Engineer: The target is an Rpp14/Pop5 family protein from a Candidatus Bathyarchaeota archaeon: MTHPRKRYLLLELDLDPQEPGDQKIMYTRLIKTLKDLFGEFGLAQIELRSIESKGNLMIVRCRRGREHMVRCAALMLAFMDGKPIKVRTLRVSGTLNSLKRFLNKGSI

The starting design is a 90-residue minibinder: QEEEEEEEEEEAMEIVARILKRFLRRATEYLEEQEEEGSASEKEIAEFFDNVERLNYSFAKKVFEHPEKFSEEEAERLADEMLKELFGEQ

This is the structural model for those sequences.
């Protein structure tokens, strides 16, 4: 594959540990935010998928060339529950294995 | 009393959402233009986005800490300052 059609993003969410299941809520809010920012047509072009959530980390997948739309939309999550949440994109990759290697290197 | 505080928080949250959506939409448009034209390096794009993250969080935090102080006009002026800082104008 010389031109991967998908990009994986590793997002870090500074979630309140008192609210279990926040990653599912955050993904749903990310969908709503993308629709708010770019419309239903824009959201469809992004082809967003939830891949994996673990602790304060979330891996999502989008269409190549749509990474910045997803990264910017994730910043709107800053107001979840009336409390600022720091959101960062730690890595963008064309393959899921590269992201998992990044996580494994950090855990060692 | 409590109704007034809830109304003020709702108004502030609506103002913040509107301003950040516009700010982030403009930042996204710039990033897409730079990638299409190829005029900015990957490093310059990464630095630009780091600034977007910082300004977005700073604005959100400021409004959240003092929601009663933000009218639409005051928030719009702050948003203009954010855009000037992001794009490097005086």
């Amino acid at each position: 594959m010389t031109h991967p059609r998908k990009r994986y993003l590793l997002l870090e969410l500074d979630l309140d540990p008192q609210e279990p299941g926040d990653q599912k809520i955050m993904y749903t809010r990310l969908i709503k935010t993308l629709k708010d920012l770019f419309g239903e047509f824009g959201l469809a072009q992004i082809e967003l998928r939830s891949i994996e959530s673990k602790g304060n980390l979330m891996i999502v997948r989008c269409r190549r060339g749509r990474e910045h739309m997803v990264r910017c939309a994730a910043l709107m999550l800053a107001f979840m529950d009336g409390k600022p949440i720091k959101v960062r994109t730690l890595r963008v990759s064309g393959t899921l294995n590269s992201l998992k290697r990044f996580l494994n290197k950090g855990s060692i | 009393q409590e109704e007034e505080e809830e109304e003020e928080e709702e108004e502030a949250m609506e103002i913040v959402a509107r301003i950040l959506k516009r700010f982030l939409r403009r930042a996204t448009e710039y990033l897409e233009e730079q990638e299409e034209e190829g005029s900015a390096s990957e490093k310059e794009i990464a630095e630009f986005f780091d600034n977007v993250e910082r300004l977005n969080y700073s604005f959100a935090k400021k409004v959240f800490e003092h929601p009663e102080k933000f009218s639409e006009e005051e928030a719009e002026r702050l948003a203009d300052e954010m855009l000037k800082e992001l794009f490097g104008e005086q």

How does it sit?

Analyst: Structures and outcomes here are computed, not measured. Two binder helices cover a largely nonpolar patch. On helix 1, M13, V16, L20 and L24 lie along target C72, L75, M76 and F79, R25 hydrogen-bonds to the backbone of target D36 and L37, and E35 to target H68. On helix 2, F49, E53 and N56 surround target L75, while Y57 and F64 reach target P84.

Engineer: Each step mutates the parent, the best design so far. Is the binder improved by E35->D, F49->H and E53->V?

Analyst: It appears not; predicted binding is far worse. No reliable placement emerges, so only the old contacts offer clues. Shortening E35 may break its bond to target H68, and histidine is a more polar cover for target C72 and L75 than phenylalanine.

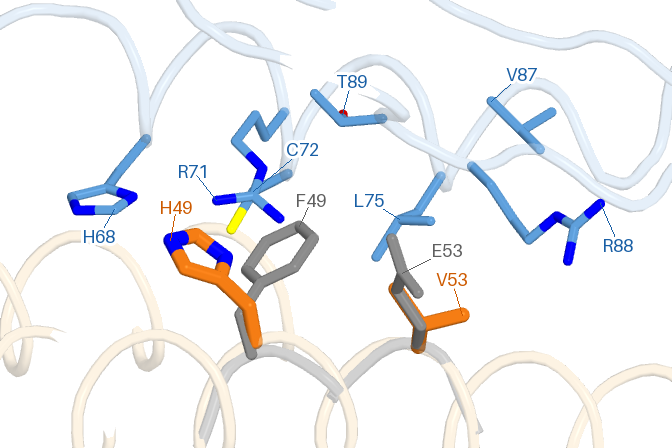
E53->V and F49->H overlaid on the parent's pose near target R71, C72 and L75, with old side chains gray, new ones orange and target residues blue. These views use one predicted model apiece and draw its polar contacts as dashes; the text follows the consensus of the predictions, so the two can differ.

Engineer: Suppose F49->R and N56->Q were present. Would this be a poorer binder?

Analyst: Yes, a much poorer one is predicted, with no dependable pose. Arginine would put positive charge beside target R71, and the longer glutamine may miss N56's hydrogen bond to the target L75 backbone.

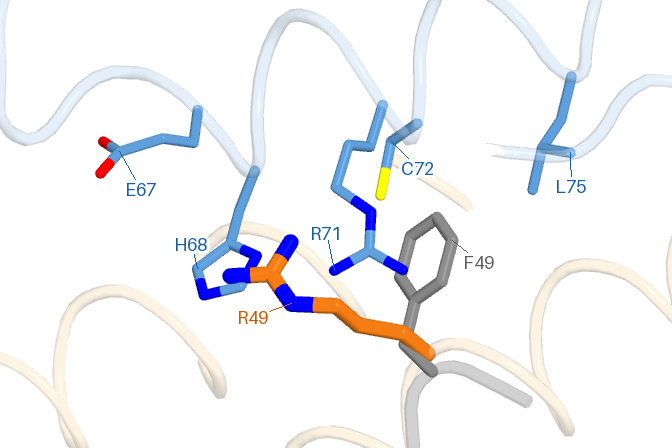
F49->R overlaid on the parent's pose near target R71, C72 and L75.

Engineer: True or false: A17->E, L24->R and L31->N weaken binding.

Analyst: True, it is predicted to become far weaker, and its position is uncertain. L24 nestles against target C72, L75 and M76, probably a costly place for a charge. The other mutations add polarity beside target M76 and H68, so the blame may be shared.

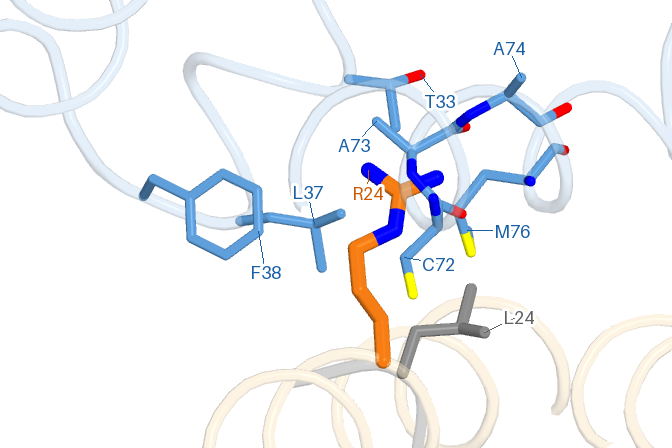
L24->R overlaid on the parent's pose near target L37, C72 and M76.

Engineer: Is the L24->Y, E35->Y, F49->L variant a stronger binder?

Analyst: No, it's modelled as far weaker, without a settled pose. Tyrosine may crowd L24's niche or fail to replace E35's bond to target H68, while leucine at 49 offers target R71, C72 and L75 less surface.

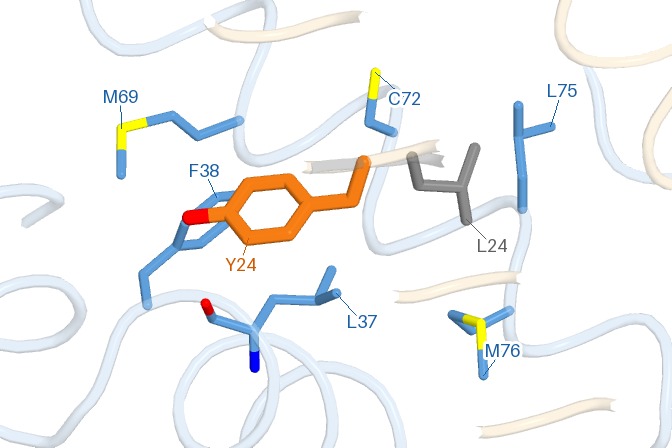
L24->Y overlaid on the parent's pose near target C72, L75 and M76.

Engineer: Do A17->P, E32->L and F49->L make it stickier?

Analyst: No, less sticky in the prediction, and it can't be placed reliably. A17 only grazes target M76, and E32 target R66 and M69, but proline tends to disrupt a helix. Losing F49's ring may also matter.

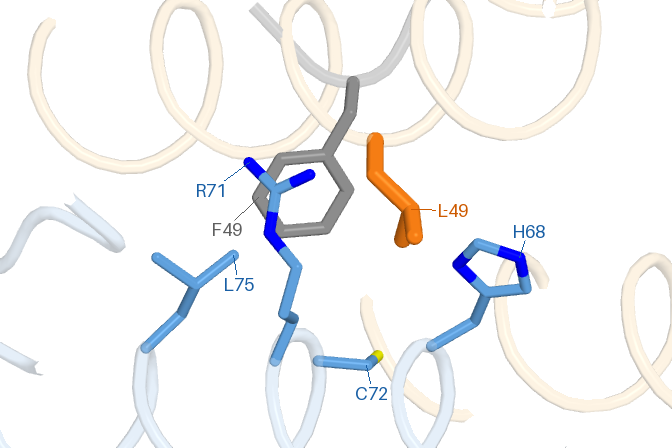
F49->L beside target H68, R71, C72 and L75.

Engineer: Quick sanity check on R25->D, F49->I, N56->Q and F64->L: gain, loss, or wash?

Analyst: A predicted loss, with the docking unresolved. Aspartate cannot donate R25's hydrogen bonds and would approach acidic target D36. The other mutations alter contacts around target L75 and P84, so no single cause stands out.

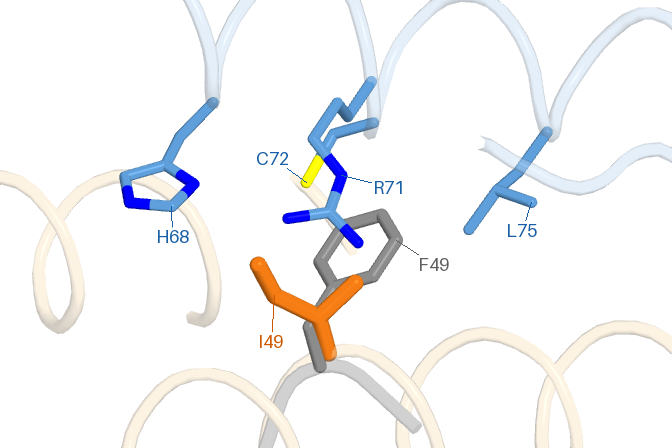
F49->I overlaid on the parent's pose near target R71, C72 and L75.

Engineer: Is the binder improved by E35->D and E53->L?

Analyst: It appears not; computed binding worsens sharply, with no trustworthy pose. Leucine might seem suited to E53's neighbor, target L75, but basic target R71 and R88 are also close. As in step 1, losing that acid and shortening E35 can't be separated.

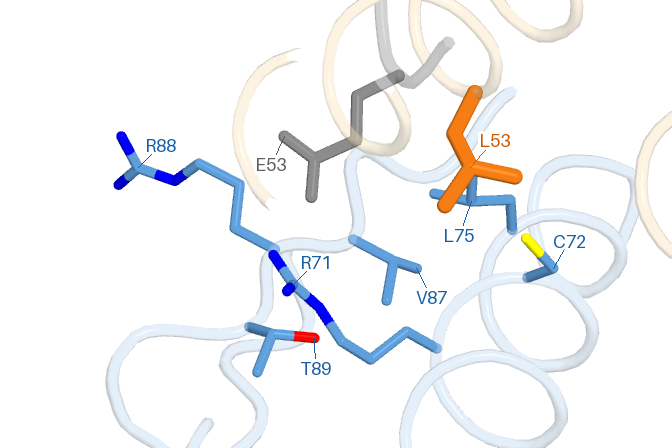
E53->L overlaid on the parent's pose near target R71, L75 and R88.

Engineer: Suppose L31->V, F49->M and F87->Y were present. Would it be a poorer binder?

Analyst: No, a better one is predicted, and it becomes the parent. V31 still meets target H68, while Y87, on helix 3, makes no lasting target contact. M49 keeps target R71 and C72 and trades L75 for H68. Binder T28 also reaches H68, and binder E42 and D50 gain salt bridges to target R7 and R71, though R25 loses its bond to target L37. Flexible methionine may let the helices settle better, but its effect isn't isolated.

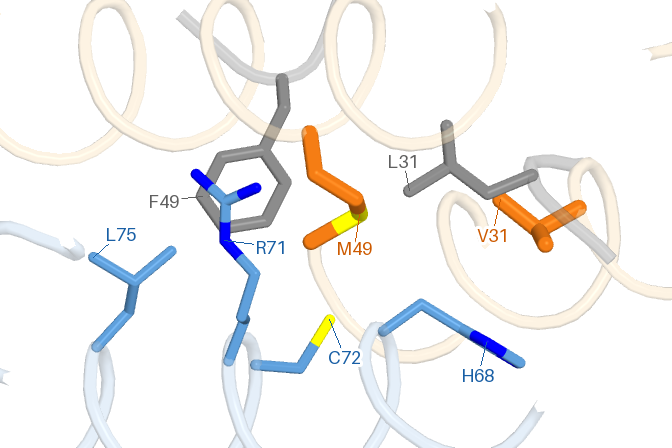
F49->M and L31->V beside target H68, R71, C72 and L75.

Engineer: True or false: E42->H, M49->K, D50->N and F64->Y weaken binding.

Analyst: True, it is predicted to become weaker. The binder docks differently: positions 42, 49 and 50 disengage, and Y64 meets target H68 and C72 instead of G82, K83 and P84. Removing two acids and adding lysine plausibly suits the target's arginines poorly.

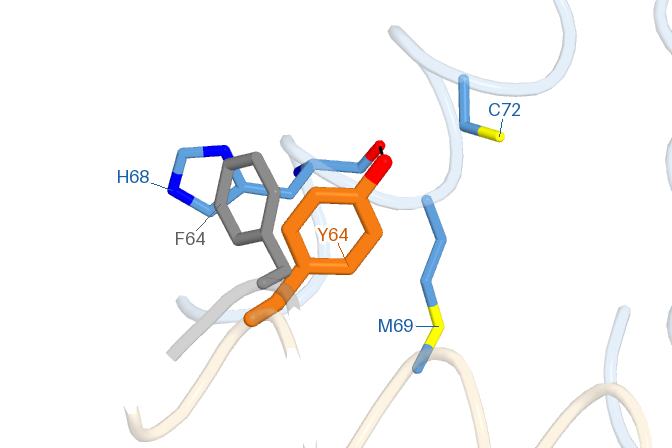
F64->Y near target H68 and C72, with the old binder overlaid on the new pose.

Engineer: Is the L20->W, K21->W, R25->M, E42->D variant stronger?

Analyst: No, it's modelled as weaker. W20 keeps target F79, and W21 and M25 lie against target L37. But K21's salt bridge and R25's backbone bond to target D36 vanish, as does the bridge to target R7. Binder F59 gains F79, while M13 and V16 lose contacts. Extra bulk apparently doesn't repay those losses.

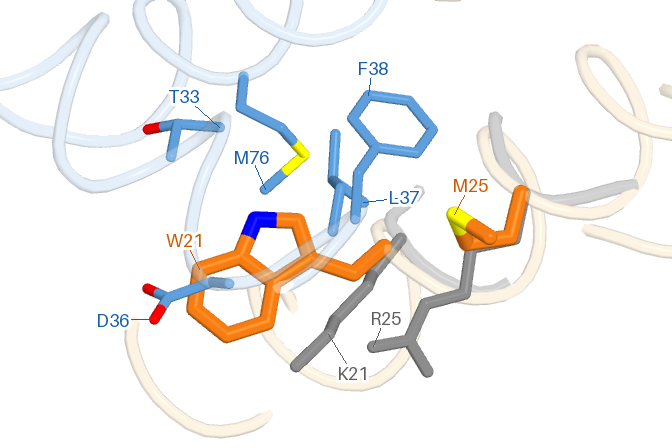
K21->W and R25->M beside target D36, L37, F38 and M76.

Engineer: Do A17->I, E35->N, M49->Q and Y57->V make it stickier?

Analyst: No, far less sticky by prediction, with no convincing placement. A17 and E35 only skim the target in this parent. Likelier culprits are a polar amide at 49, against target C72, and losing Y57's broad cover of target I85 and K86.

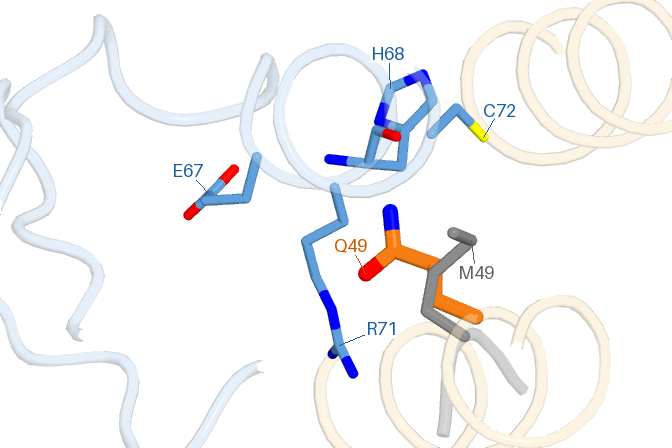
M49->Q overlaid on the parent's pose near target H68, R71 and C72.

Engineer: Quick check on V16->L, K21->F, E42->L and F64->L: gain, loss, or wash?

Analyst: A computed loss. L16 keeps target F79, while L64 retains only target P84. The salt bridges from 21 to target D36 and from 42 to target R7 disappear, along with R25's bond to D36. As in step 10, lost polar pairings are a plausible cause.

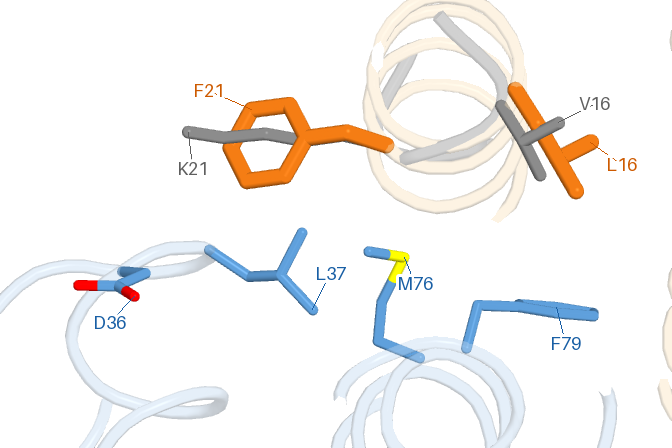
K21->F and V16->L beside target D36, L37 and F79.

Engineer: Is the binder improved by E35->H and F64->Y?

Analyst: It appears not; predicted binding is about the same, so the parent stays. H35 brushes target G65 and H68 as glutamate does, and Y64 preserves contact with target G82, K83 and P84. That suggests step 9's loss owes more to its other mutations.

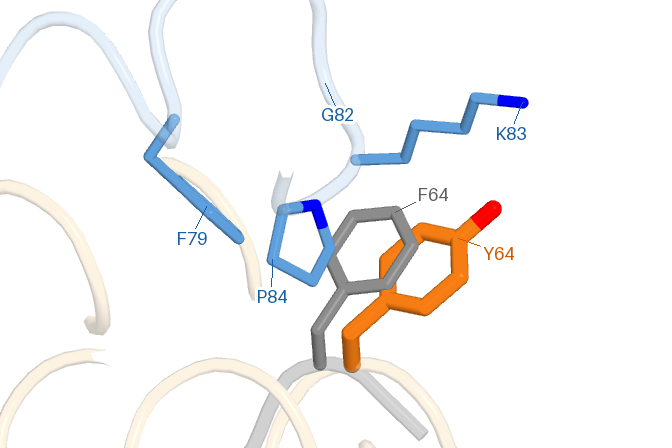
F64->Y beside target G82, K83 and P84.

Engineer: Suppose T28->A and E35->M were present. Would it be a poorer binder?

Analyst: No, a better one is expected, and both mutations carry forward. A28 keeps target F38 but releases H68, and M35 now rests on target G65. Binder K21 lies closer against target D36, and R25 regains its contact and backbone bond with target L37. Small, helix-friendly alanine may help helix 1 seat, though methionine could contribute too.

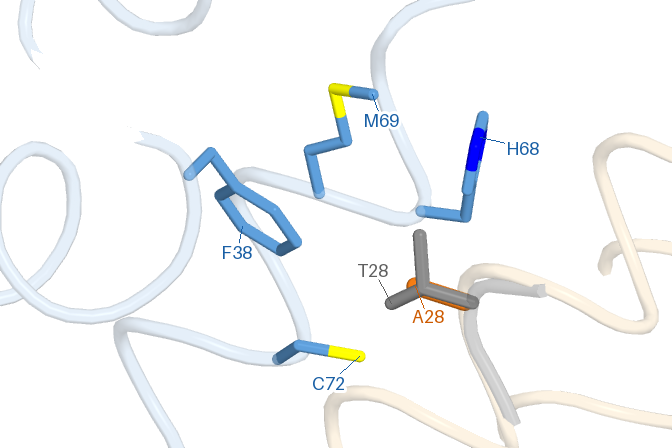
T28->A beside target F38, H68, M69 and C72.

Engineer: True or false: M13->Q and D50->W weaken binding.

Analyst: True, weaker binding is predicted. Q13 still touches target G82, but W50 merely grazes target R71, where aspartate forms a salt bridge. K21 also loses some contact with target D36. The missing charge pair is the clearest suspect.

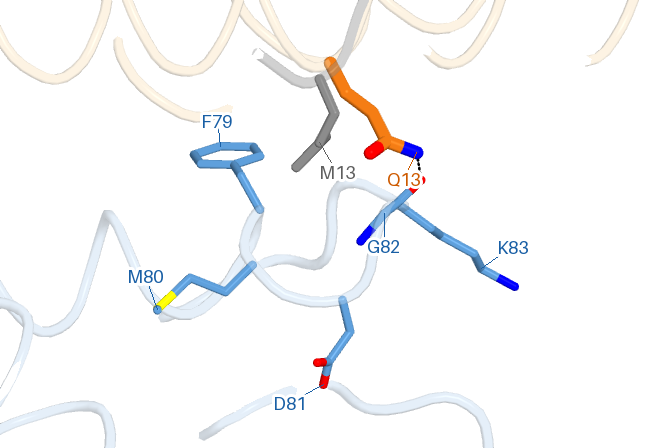
M13->Q beside target F79, D81 and G82.

Engineer: Is the A17->G, E32->S, F64->L, E89->A variant stronger?

Analyst: Yes, it's modelled as stronger and becomes the parent. L64 exchanges target G82 and K83 for F79 and keeps P84, a reasonable nonpolar match. S32 retains the hydrogen bond to target H68 but lacks E32's salt bridge to target R66. G17 skims target M76 and F79, and A89 has no stable target contact. F64->L also appears in two losing variants, and these contacts don't clearly explain the gain.

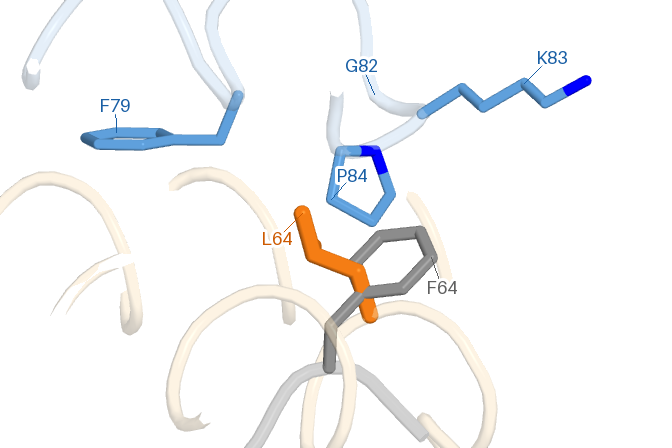
F64->L beside target F79, G82, K83 and P84.

Engineer: Do L24->M and E53->Q make it stickier?

Analyst: No, it's predicted to be far less sticky. M24 keeps leucine's partners. Q53 still meets target L75 and bonds to the T89 backbone, but loses the salt bridge to R71 and contact with V87 and R88. The pose shifts: binder M35 and I45 gain contacts, while K21 and R25 lose their polar links to target D36 and L37. The charge at 53 probably matters, though methionine may also unsettle the fit.

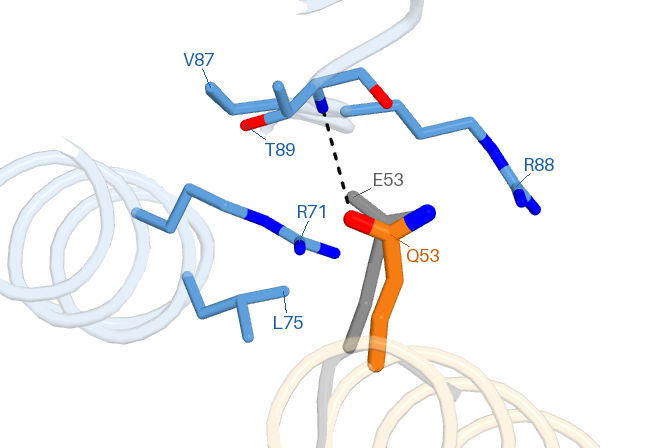
E53->Q beside target R71, L75, V87, R88 and T89.

Engineer: Quick check on L20->N and V52->F: gain, loss, or wash?

Analyst: A large predicted loss. N20 still touches target F79, but a polar amide is a poor partner for that ring. F52 presses on target L75, which valine only brushes, while binder M49 loses target C72 and N56 loses its bond to the L75 backbone. The added bulk may wedge helix 2 away.

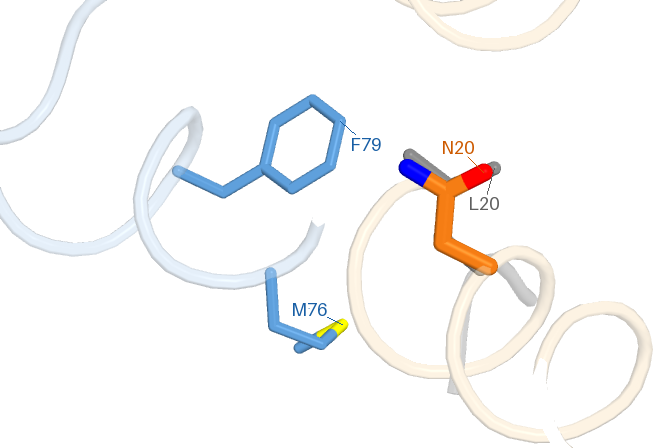
L20->N beside target M76 and F79.

Engineer: Which design is best overall?

Analyst: The one from step 16, which includes the mutations of steps 8 and 14. Its interface is confidently modelled, and its predicted binding is far better than the start's: QEEEEEEEEEEAMEIVGRILKRFLRRAAEYVSEQMEEGSASEKEIAEFMDNVERLNYSFAKKVLEHPEKFSEEEAERLADEMLKELYGAQ

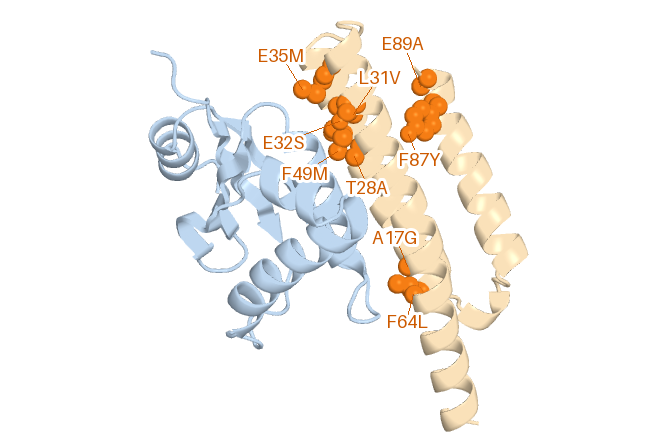
The final complex, with the target pale blue, the binder pale orange and side chains that differ from the start as orange spheres.

Engineer: What does this target want from a binder?

Analyst: The predictions favor a nonpolar center with polar anchors around it, though every step mixes mutations, so individual preferences are inferred. Binder L24 covers target C72, L75 and M76, and flexible M49 lies over H68, R71 and C72. Binder V16, L20, A60 and L64 surround target F79, Y57 covers P84 through K86, and small A28 fits against F38.

Around that center, they favor acidic binder D50 and E53 facing target R71, basic K21 and R25 at target D36 and L37, and hydrogen bonds from N56 to the target L75 backbone and S32 to target H68. They disfavor charged or polar residues at binder 20, 24 and 49, bulk at 52, proline within helix 1, and trading the charged anchors for greasy side chains.